# A nanobody against D-inositol 3-phosphate glycosyltransferase

The target is D-inositol 3-phosphate glycosyltransferase from Agromyces, or possibly one domain of it: MSVRAIQDRETWKGRLSEQEEDVLAELPSAFILGASRFVRYKKLEEAIRVGEAARMPVVIAGAGPDGQYLRQAAASGSVKVRFIDAPSDAMLYALYEHADVFVFAAVEDFGIMPVEAMAAGTPVIVNSIGGAREPVERIGGGAVLRGSTDNDIRRALKEALSADRDSMRVGAQAFDAEEFDSSILRWKEESIA

The starting binder is a 122-residue nanobody: DVQLVESGGGSVQAGGSLRLSCAASGRLSLNNRMAWFRQAPGKEREFVVAIRWILEKTSYADSVKGRFTISVDNAKDTVYLQMNSLKPEDTAVYYCAAREYSPRTKEEYEYWGLGTQVTVSS

Here is the predicted structure of the unmutated complex.
Amino acid sequence: MSVRAIQDRETWKGRLSEQEEDVLAELPSAFILGASRFVRYKKLEEAIRVGEAARMPVVIAGAGPDGQYLRQAAASGSVKVRFIDAPSDAMLYALYEHADVFVFAAVEDFGIMPVEAMAAGTPVIVNSIGGAREPVERIGGGAVLRGSTDNDIRRALKEALSADRDSMRVGAQAFDAEEFDSSILRWKEESIA
Amino acid sequence: DVQLVESGGGSVQAGGSLRLSCAASGRLSLNNRMAWFRQAPGKEREFVVAIRWILEKTSYADSVKGRFTISVDNAKDTVYLQMNSLKPEDTAVYYCAAREYSPRTKEEYEYWGLGTQVTVSS
Repeated sequence: MSVRAIQDRETWKGRLSEQEEDVLAELPSAFILGASRFVRYKKLEEAIRVGEAARMPVVIAGAGPDGQYLRQAAASGSVKVRFIDAPSDAMLYALYEHADVFVFAAVEDFGIMPVEAMAAGTPVIVNSIGGAREPVERIGGGAVLRGSTDNDIRRALKEALSADRDSMRVGAQAFDAEEFDSSILRWKEESIA
Repeated sequence: DVQLVESGGGSVQAGGSLRLSCAASGRLSLNNRMAWFRQAPGKEREFVVAIRWILEKTSYADSVKGRFTISVDNAKDTVYLQMNSLKPEDTAVYYCAAREYSPRTKEEYEYWGLGTQVTVSS
């Protein structure tokens, strides 16, 4: 997805269905967001873990085979968790915008969703391992999880919540999908050669 | 829902100290903002101090800077206001207020205590 599409709020808001608007109106005024396919390596339960450490409600959005596992993890936890199955692009953008923090703990080569969240002005918490760390550090739009204790999570949350939301929206523009993909691939190819 | 209960008010001579407490029931999230306001007879309610719990970021009214200190005890879900070098003009009913912090929400507070009287005699 392009950063420009996420920042064109009138366009994607116009694509929300009445049902999606009703769901958004029901969400807590403050929440932690986790979003991805529901597969084990995406580590979506880490969003629940962050909510528990902060005593904040959590929204989990997506679909996939781990749905039951995630619902069981939520049911045994200490915070309210709302599941939103297979959100549209417009709904996902609205969720980014409404969330206080987006948690993306997956280990991947590059974290497109963290950049999308920062483009919506929402700070992120990402895994210390993997490619999502670089855009977070370059933009200054979040924090890196450095450990698994409550104290580690609260420290990451404090850092992410301190980020300047207007600055991260602007900084995310350098990561527009077409422009960024070309630059990163060329840099990696030159570095390996 | 959250209920806020203030305590620790009383009478003291100018130059003295008092410590106010605001206990929250219903377990506020760590991402909340709590504040103290005060209202003297015949005057409008005025801001005294606020704190964002998770950040421990404070904001003081100029009239109390250096004399008042806000702190939190997360284990007891309680906020404290240490008031030193009290002056007669600090006489007021002190109210504790709270809200969930959100960058998208107006800064009006949703939960209010009933207040505690502070009287500073000259």

Residues are numbered sequentially along each chain, without an antibody numbering scheme. Every structure and outcome here is computed, and none is measured.

In the starting model, the binder's CDR1 lies along target A54, R55 and M56, while framework D77 forms a salt bridge with that arginine. CDR2 rests on the target helix carrying K158 and L161, and CDR3 reaches target A30 and H98. Each step mutates the template, meaning the best design so far, and is judged against it.

## The loops around target D100 and L161

Step 1, N31Y/R104I, ranks worse than the template. In CDR1, N31 touches target M56 and hydrogen bonds to target D100, while R104 in CDR3 lies against target H98. The variant cannot be placed reliably, and either loss of a polar side chain could be responsible.

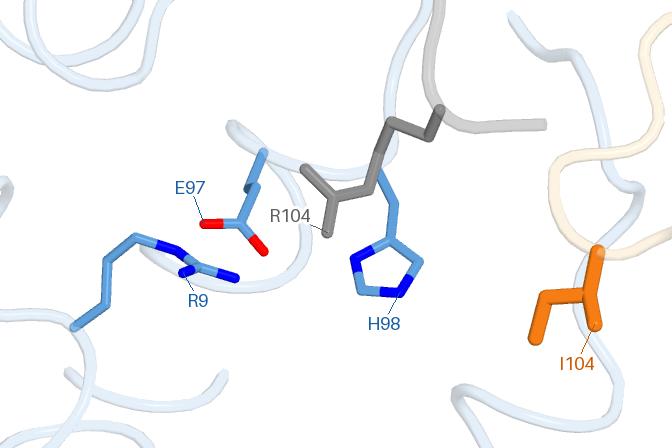
R104I overlaid on the template's pose near target R9, E97 and H98, with the old side chain gray, the new one orange and target residues blue. Only one of the repeated predictions is pictured each time, with dashes for its possible hydrogen bonds; the text follows the consensus of the predictions, so the two can differ.

Step 2, Y101H in CDR3, scores level with the template. Both rings only graze target A30 and D100, which suggests that this position contributes little. Binder I54 picks up target L157, but the tyrosine stays.

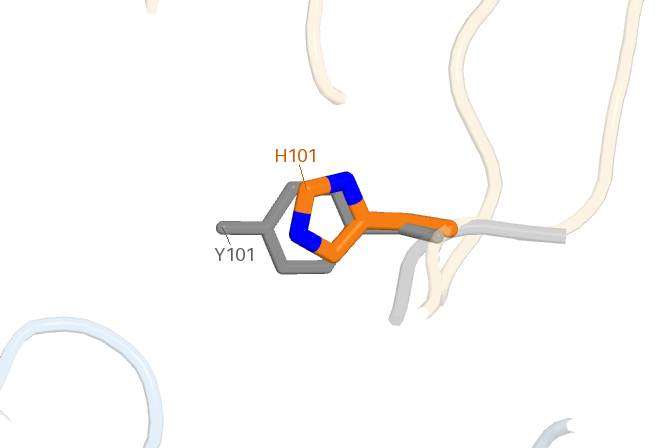
Y101H, with no target residue close enough to be drawn.

In step 3, I54L leaves the ranking essentially unchanged. This CDR2 side chain trades target L161 for L157, and binder R104 gains contacts with target P28 and S29. Either aliphatic isomer seems to suit the helix's leucines, and isoleucine is retained.

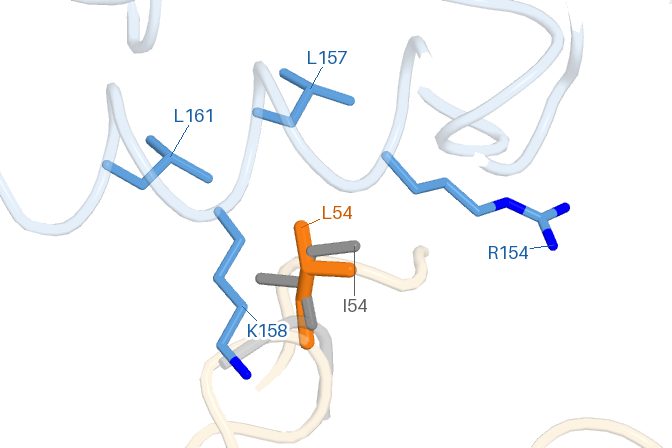
I54L beside target R154, L157, K158 and L161.

Step 4, N31I, is predicted to destabilize the complex. The asparagine's contacts with target M56 and D100 give way to an uncertain binding mode. A branched hydrophobe may be a poor neighbor for the target's carboxylate.

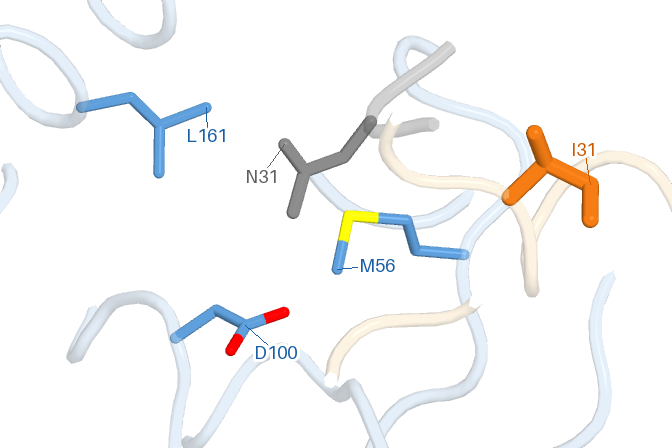
N31I overlaid on the template's pose, with target M56, D100 and L161.

Step 5, N31D, ranks better and becomes the template. The aspartate gives up the M56 contact and D100 hydrogen bond, leaning instead on target L161. Binder I54 also gains target K158, and binder S102 gains target S29. Since D31 sits near the like charge of target D100, the benefit may come from this wider resettling. Position 31 appears to prefer a small polar residue without needing the original hydrogen bond.

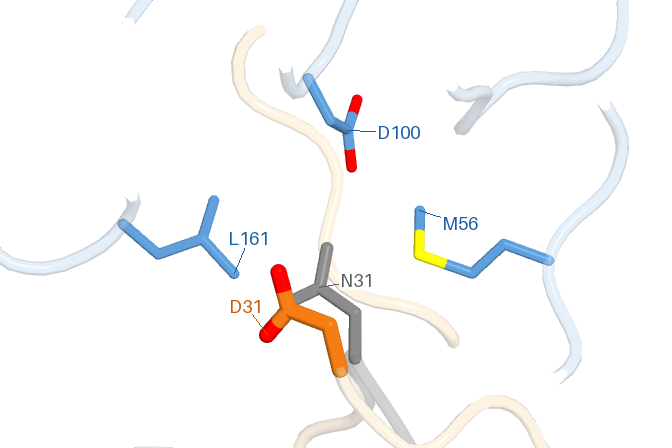
N31D among target M56, D100 and L161.

## CDR1 against target A54

Step 6, L30V, scores about the same and is not adopted. Valine preserves the backbone-to-backbone hydrogen bond with target A54 and the packing against A54 and R154. It no longer reaches target R55, and binder P103 slips off target R165, with no evident net cost.

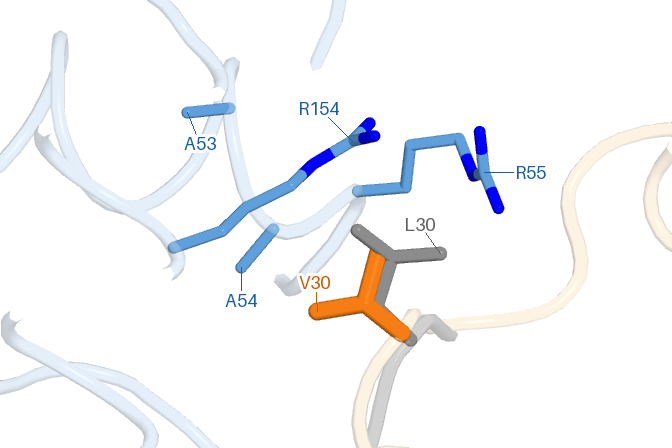
L30V next to target A53, A54, R55 and R154.

Step 7, L30W, is expected to reduce affinity. Where leucine fits between target A54, R55 and R154, tryptophan yields no dependable docking. The indole is probably too large to let the two backbones pair.

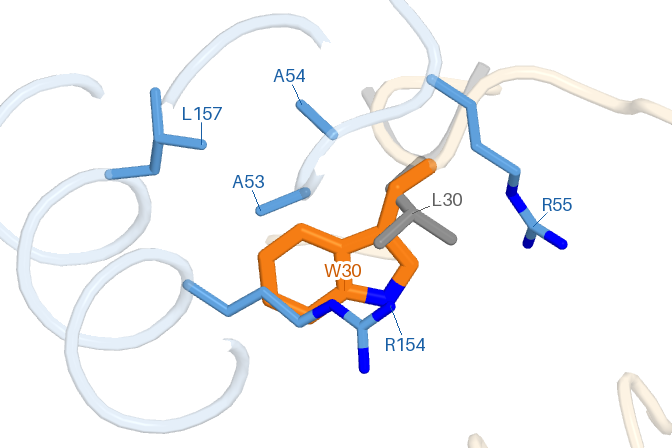
L30W with target A53, A54, R55, R154 and L157.

## CDR3 and its neighboring loops

Step 8, P103R, is predicted to stabilize the complex and is carried forward. The CDR3 proline simply rests against target D100 and R165. Arginine forms a salt bridge with D100 and hydrogen bonds to the backbone of target E97 and A99, while still lying along R165 despite their shared charge. Binder D31 loses its L161 contact but is also no longer close to target D100. A plausible reading is that this acidic patch now has a complementary partner.

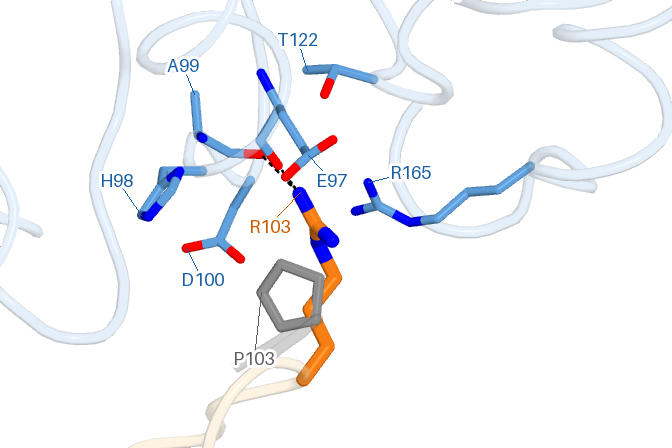
P103R among target E97, H98, A99, D100, T122 and R165.

Step 9, L30V/E108P, scores above the template and replaces it. V30 again holds target A54 and R154 while releasing R55, and CDR3 position 108 has no lasting target contact as either residue. L30V was neutral on an earlier template, so the proline may help by stiffening the loop, but it is never tested alone.

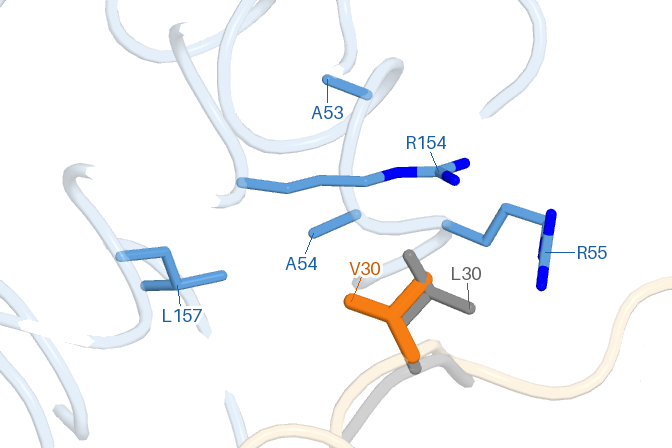
L30V beside target A53, A54, R55, R154 and L157.

## CDR2 and the helix at target L157 to L161

Step 10, R52F, ranks far worse. This CDR2 arginine only brushes target L161, yet with phenylalanine the model finds no convincing placement. So slight a contact does not explain the drop; R52 may instead support the binder's own loops.

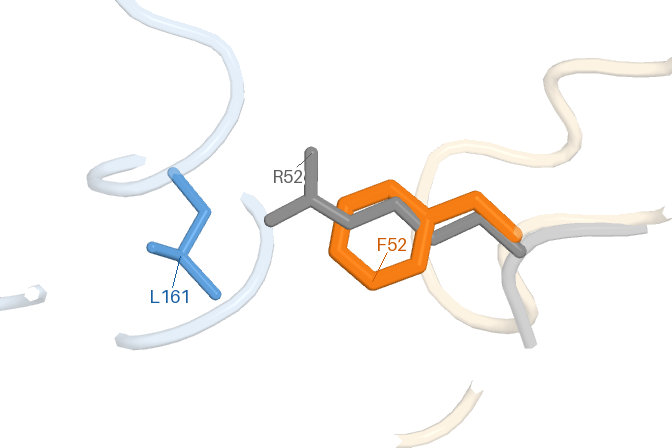
R52F overlaid on the template's pose near target L161.

Step 11, I54T/Y101R, is expected to reduce affinity sharply, and the pose becomes uncertain. In the template, I54 covers target L157, K158 and L161, whereas Y101 just skims target A30. Shrinking that hydrophobic contact is the more obvious suspect, though the added charge at 101 cannot be excluded.

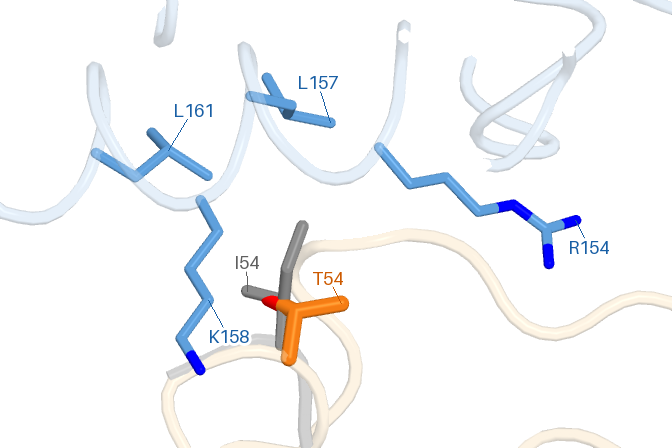
I54T overlaid on the template's pose, with target R154, L157, K158 and L161.

Step 12, W53F/E110K, ranks better and becomes the template. Neither CDR2 position 53 nor CDR3 position 110 keeps up a target contact, before or after. The contacts therefore leave the gain unexplained, and neither mutation can be credited separately.

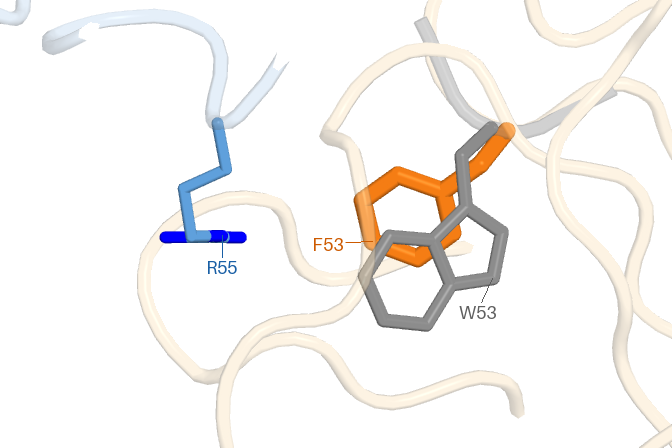
W53F near target R55.

## The target loops at S29 and R55

Step 13, L28N/S102Y, scores far below the template, with no reliable pose. In the template, CDR1 L28 makes a backbone hydrogen bond to target R55, and CDR3 S102 bonds to the backbone of target S29. Tyrosine may be too bulky for that close approach, or asparagine may reshape CDR1.

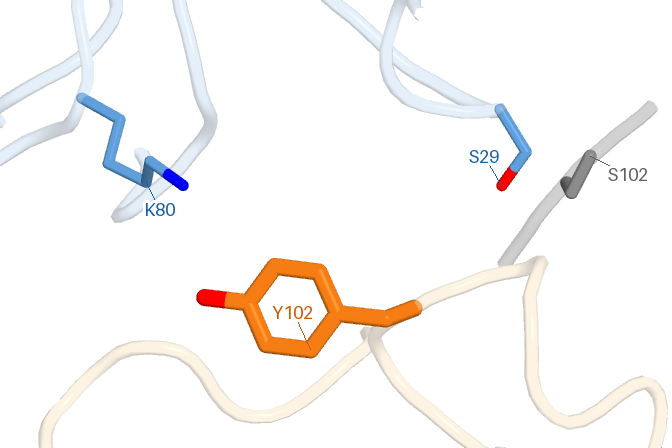
S102Y overlaid on the template's pose near target S29 and K80.

Step 14, E100K in CDR3, is predicted to destabilize the complex considerably. The glutamate has no persistent target contact, and the lysine only grazes target S29. The differences appear elsewhere: binder E56 loses its salt bridge to target K158, binder D31 loses the L161 contact it had regained, and binder R27 comes close to the like charge of target R55. The charge reversal may disturb how the loops are held.

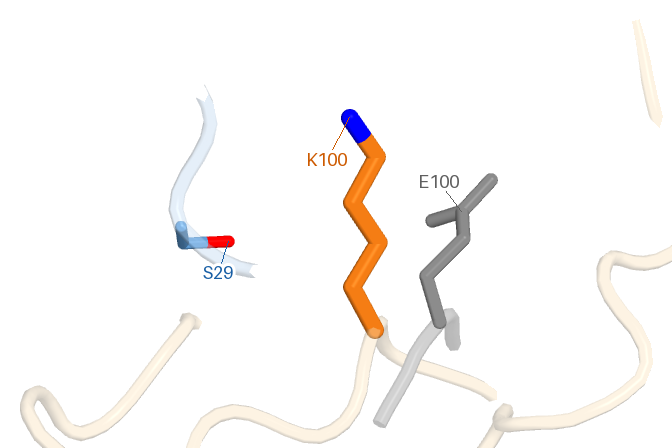
E100K near target S29.

Step 15, V30H/R52T, ranks much worse and leaves the binding mode unresolved. It replaces both the valine against target A54 and R154 and the arginine at the edge of target L161. Earlier steps suggest that either a ring at 30 or losing R52 could do harm, but this pair cannot separate them.

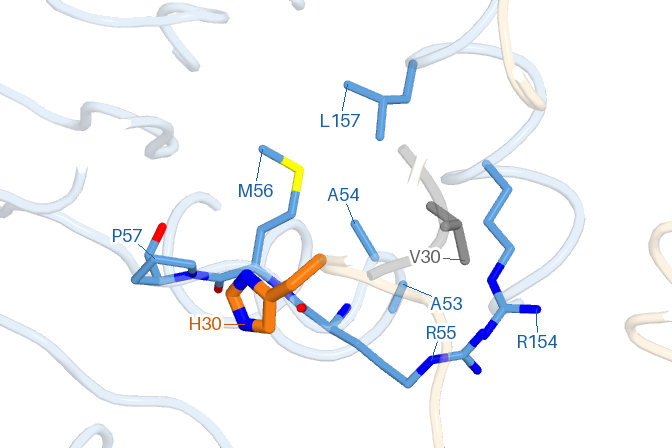
V30H overlaid on the template's pose, with target A53 to P57, R154 and L157.

Step 16, R99K/E100K, also scores far below the template and cannot be docked with confidence. Neither original CDR3 residue steadily touches the target. E100K alone already causes a large drop, so little can be concluded about R99K.

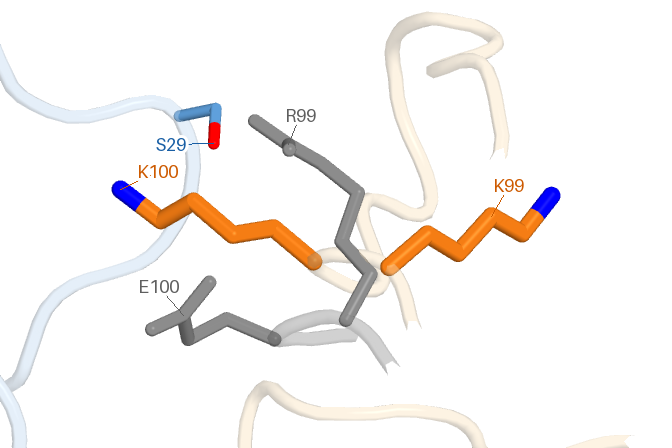
R99K/E100K near target S29.

Step 17, T105V, ranks on a par with the template, which is kept. The CDR3 threonine makes only glancing contact with target S29, and the similarly shaped valine makes none that lasts. The hydroxyl seems dispensable.

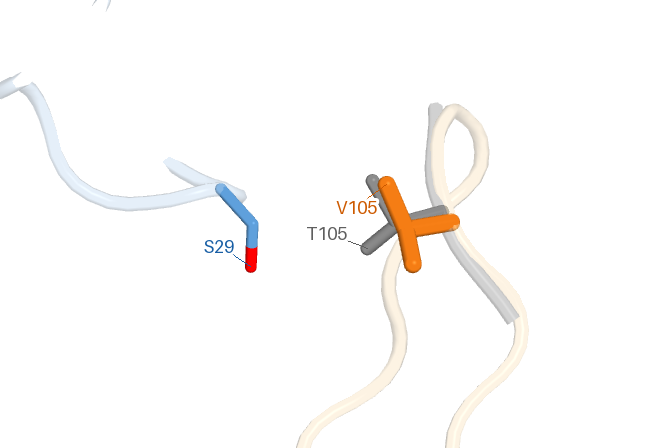
T105V near target S29.

## The complex as a whole

The best design comes from step 12 and carries L30V/N31D/W53F/P103R/E108P/E110K: DVQLVESGGGSVQAGGSLRLSCAASGRLSVDNRMAWFRQAPGKEREFVVAIRFILEKTSYADSVKGRFTISVDNAKDTVYLQMNSLKPEDTAVYYCAAREYSRRTKEPYKYWGLGTQVTVSS

It ranks far better than the starting nanobody, and its interface is predicted with confidence.

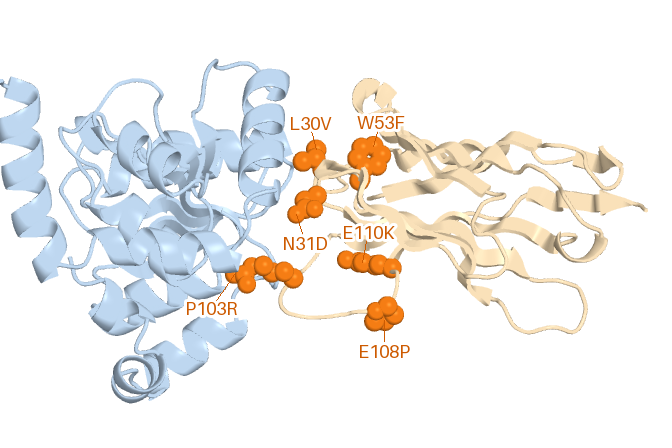
The final complex, with the target pale blue, the binder pale orange and side chains that differ from the start as orange spheres.

In CDR1, the predictions favor backbone hydrogen bonds from binder positions 28 and 30 to target R55 and A54, with leucine or valine at 30 and aspartate at 31. Binder R27 and D77 flank target R55, the latter through a salt bridge. Against the target helix from L157 to L161, the models favor aliphatic side chains at binder 54 and 55, with E56 pairing with target K158. In CDR3, they favor arginine at 103 for the backbone of target E97 and A99, beside D100. S102 and R104 bond to the target backbone around S29, although neither is mutated alone.

The predictions argue against a bulky ring at binder 30, a hydrophobe at 31, phenylalanine in place of R52 and lysine in place of E100. The last two make little or no direct contact, so a residue at the margin of this interface should not be assumed free to change.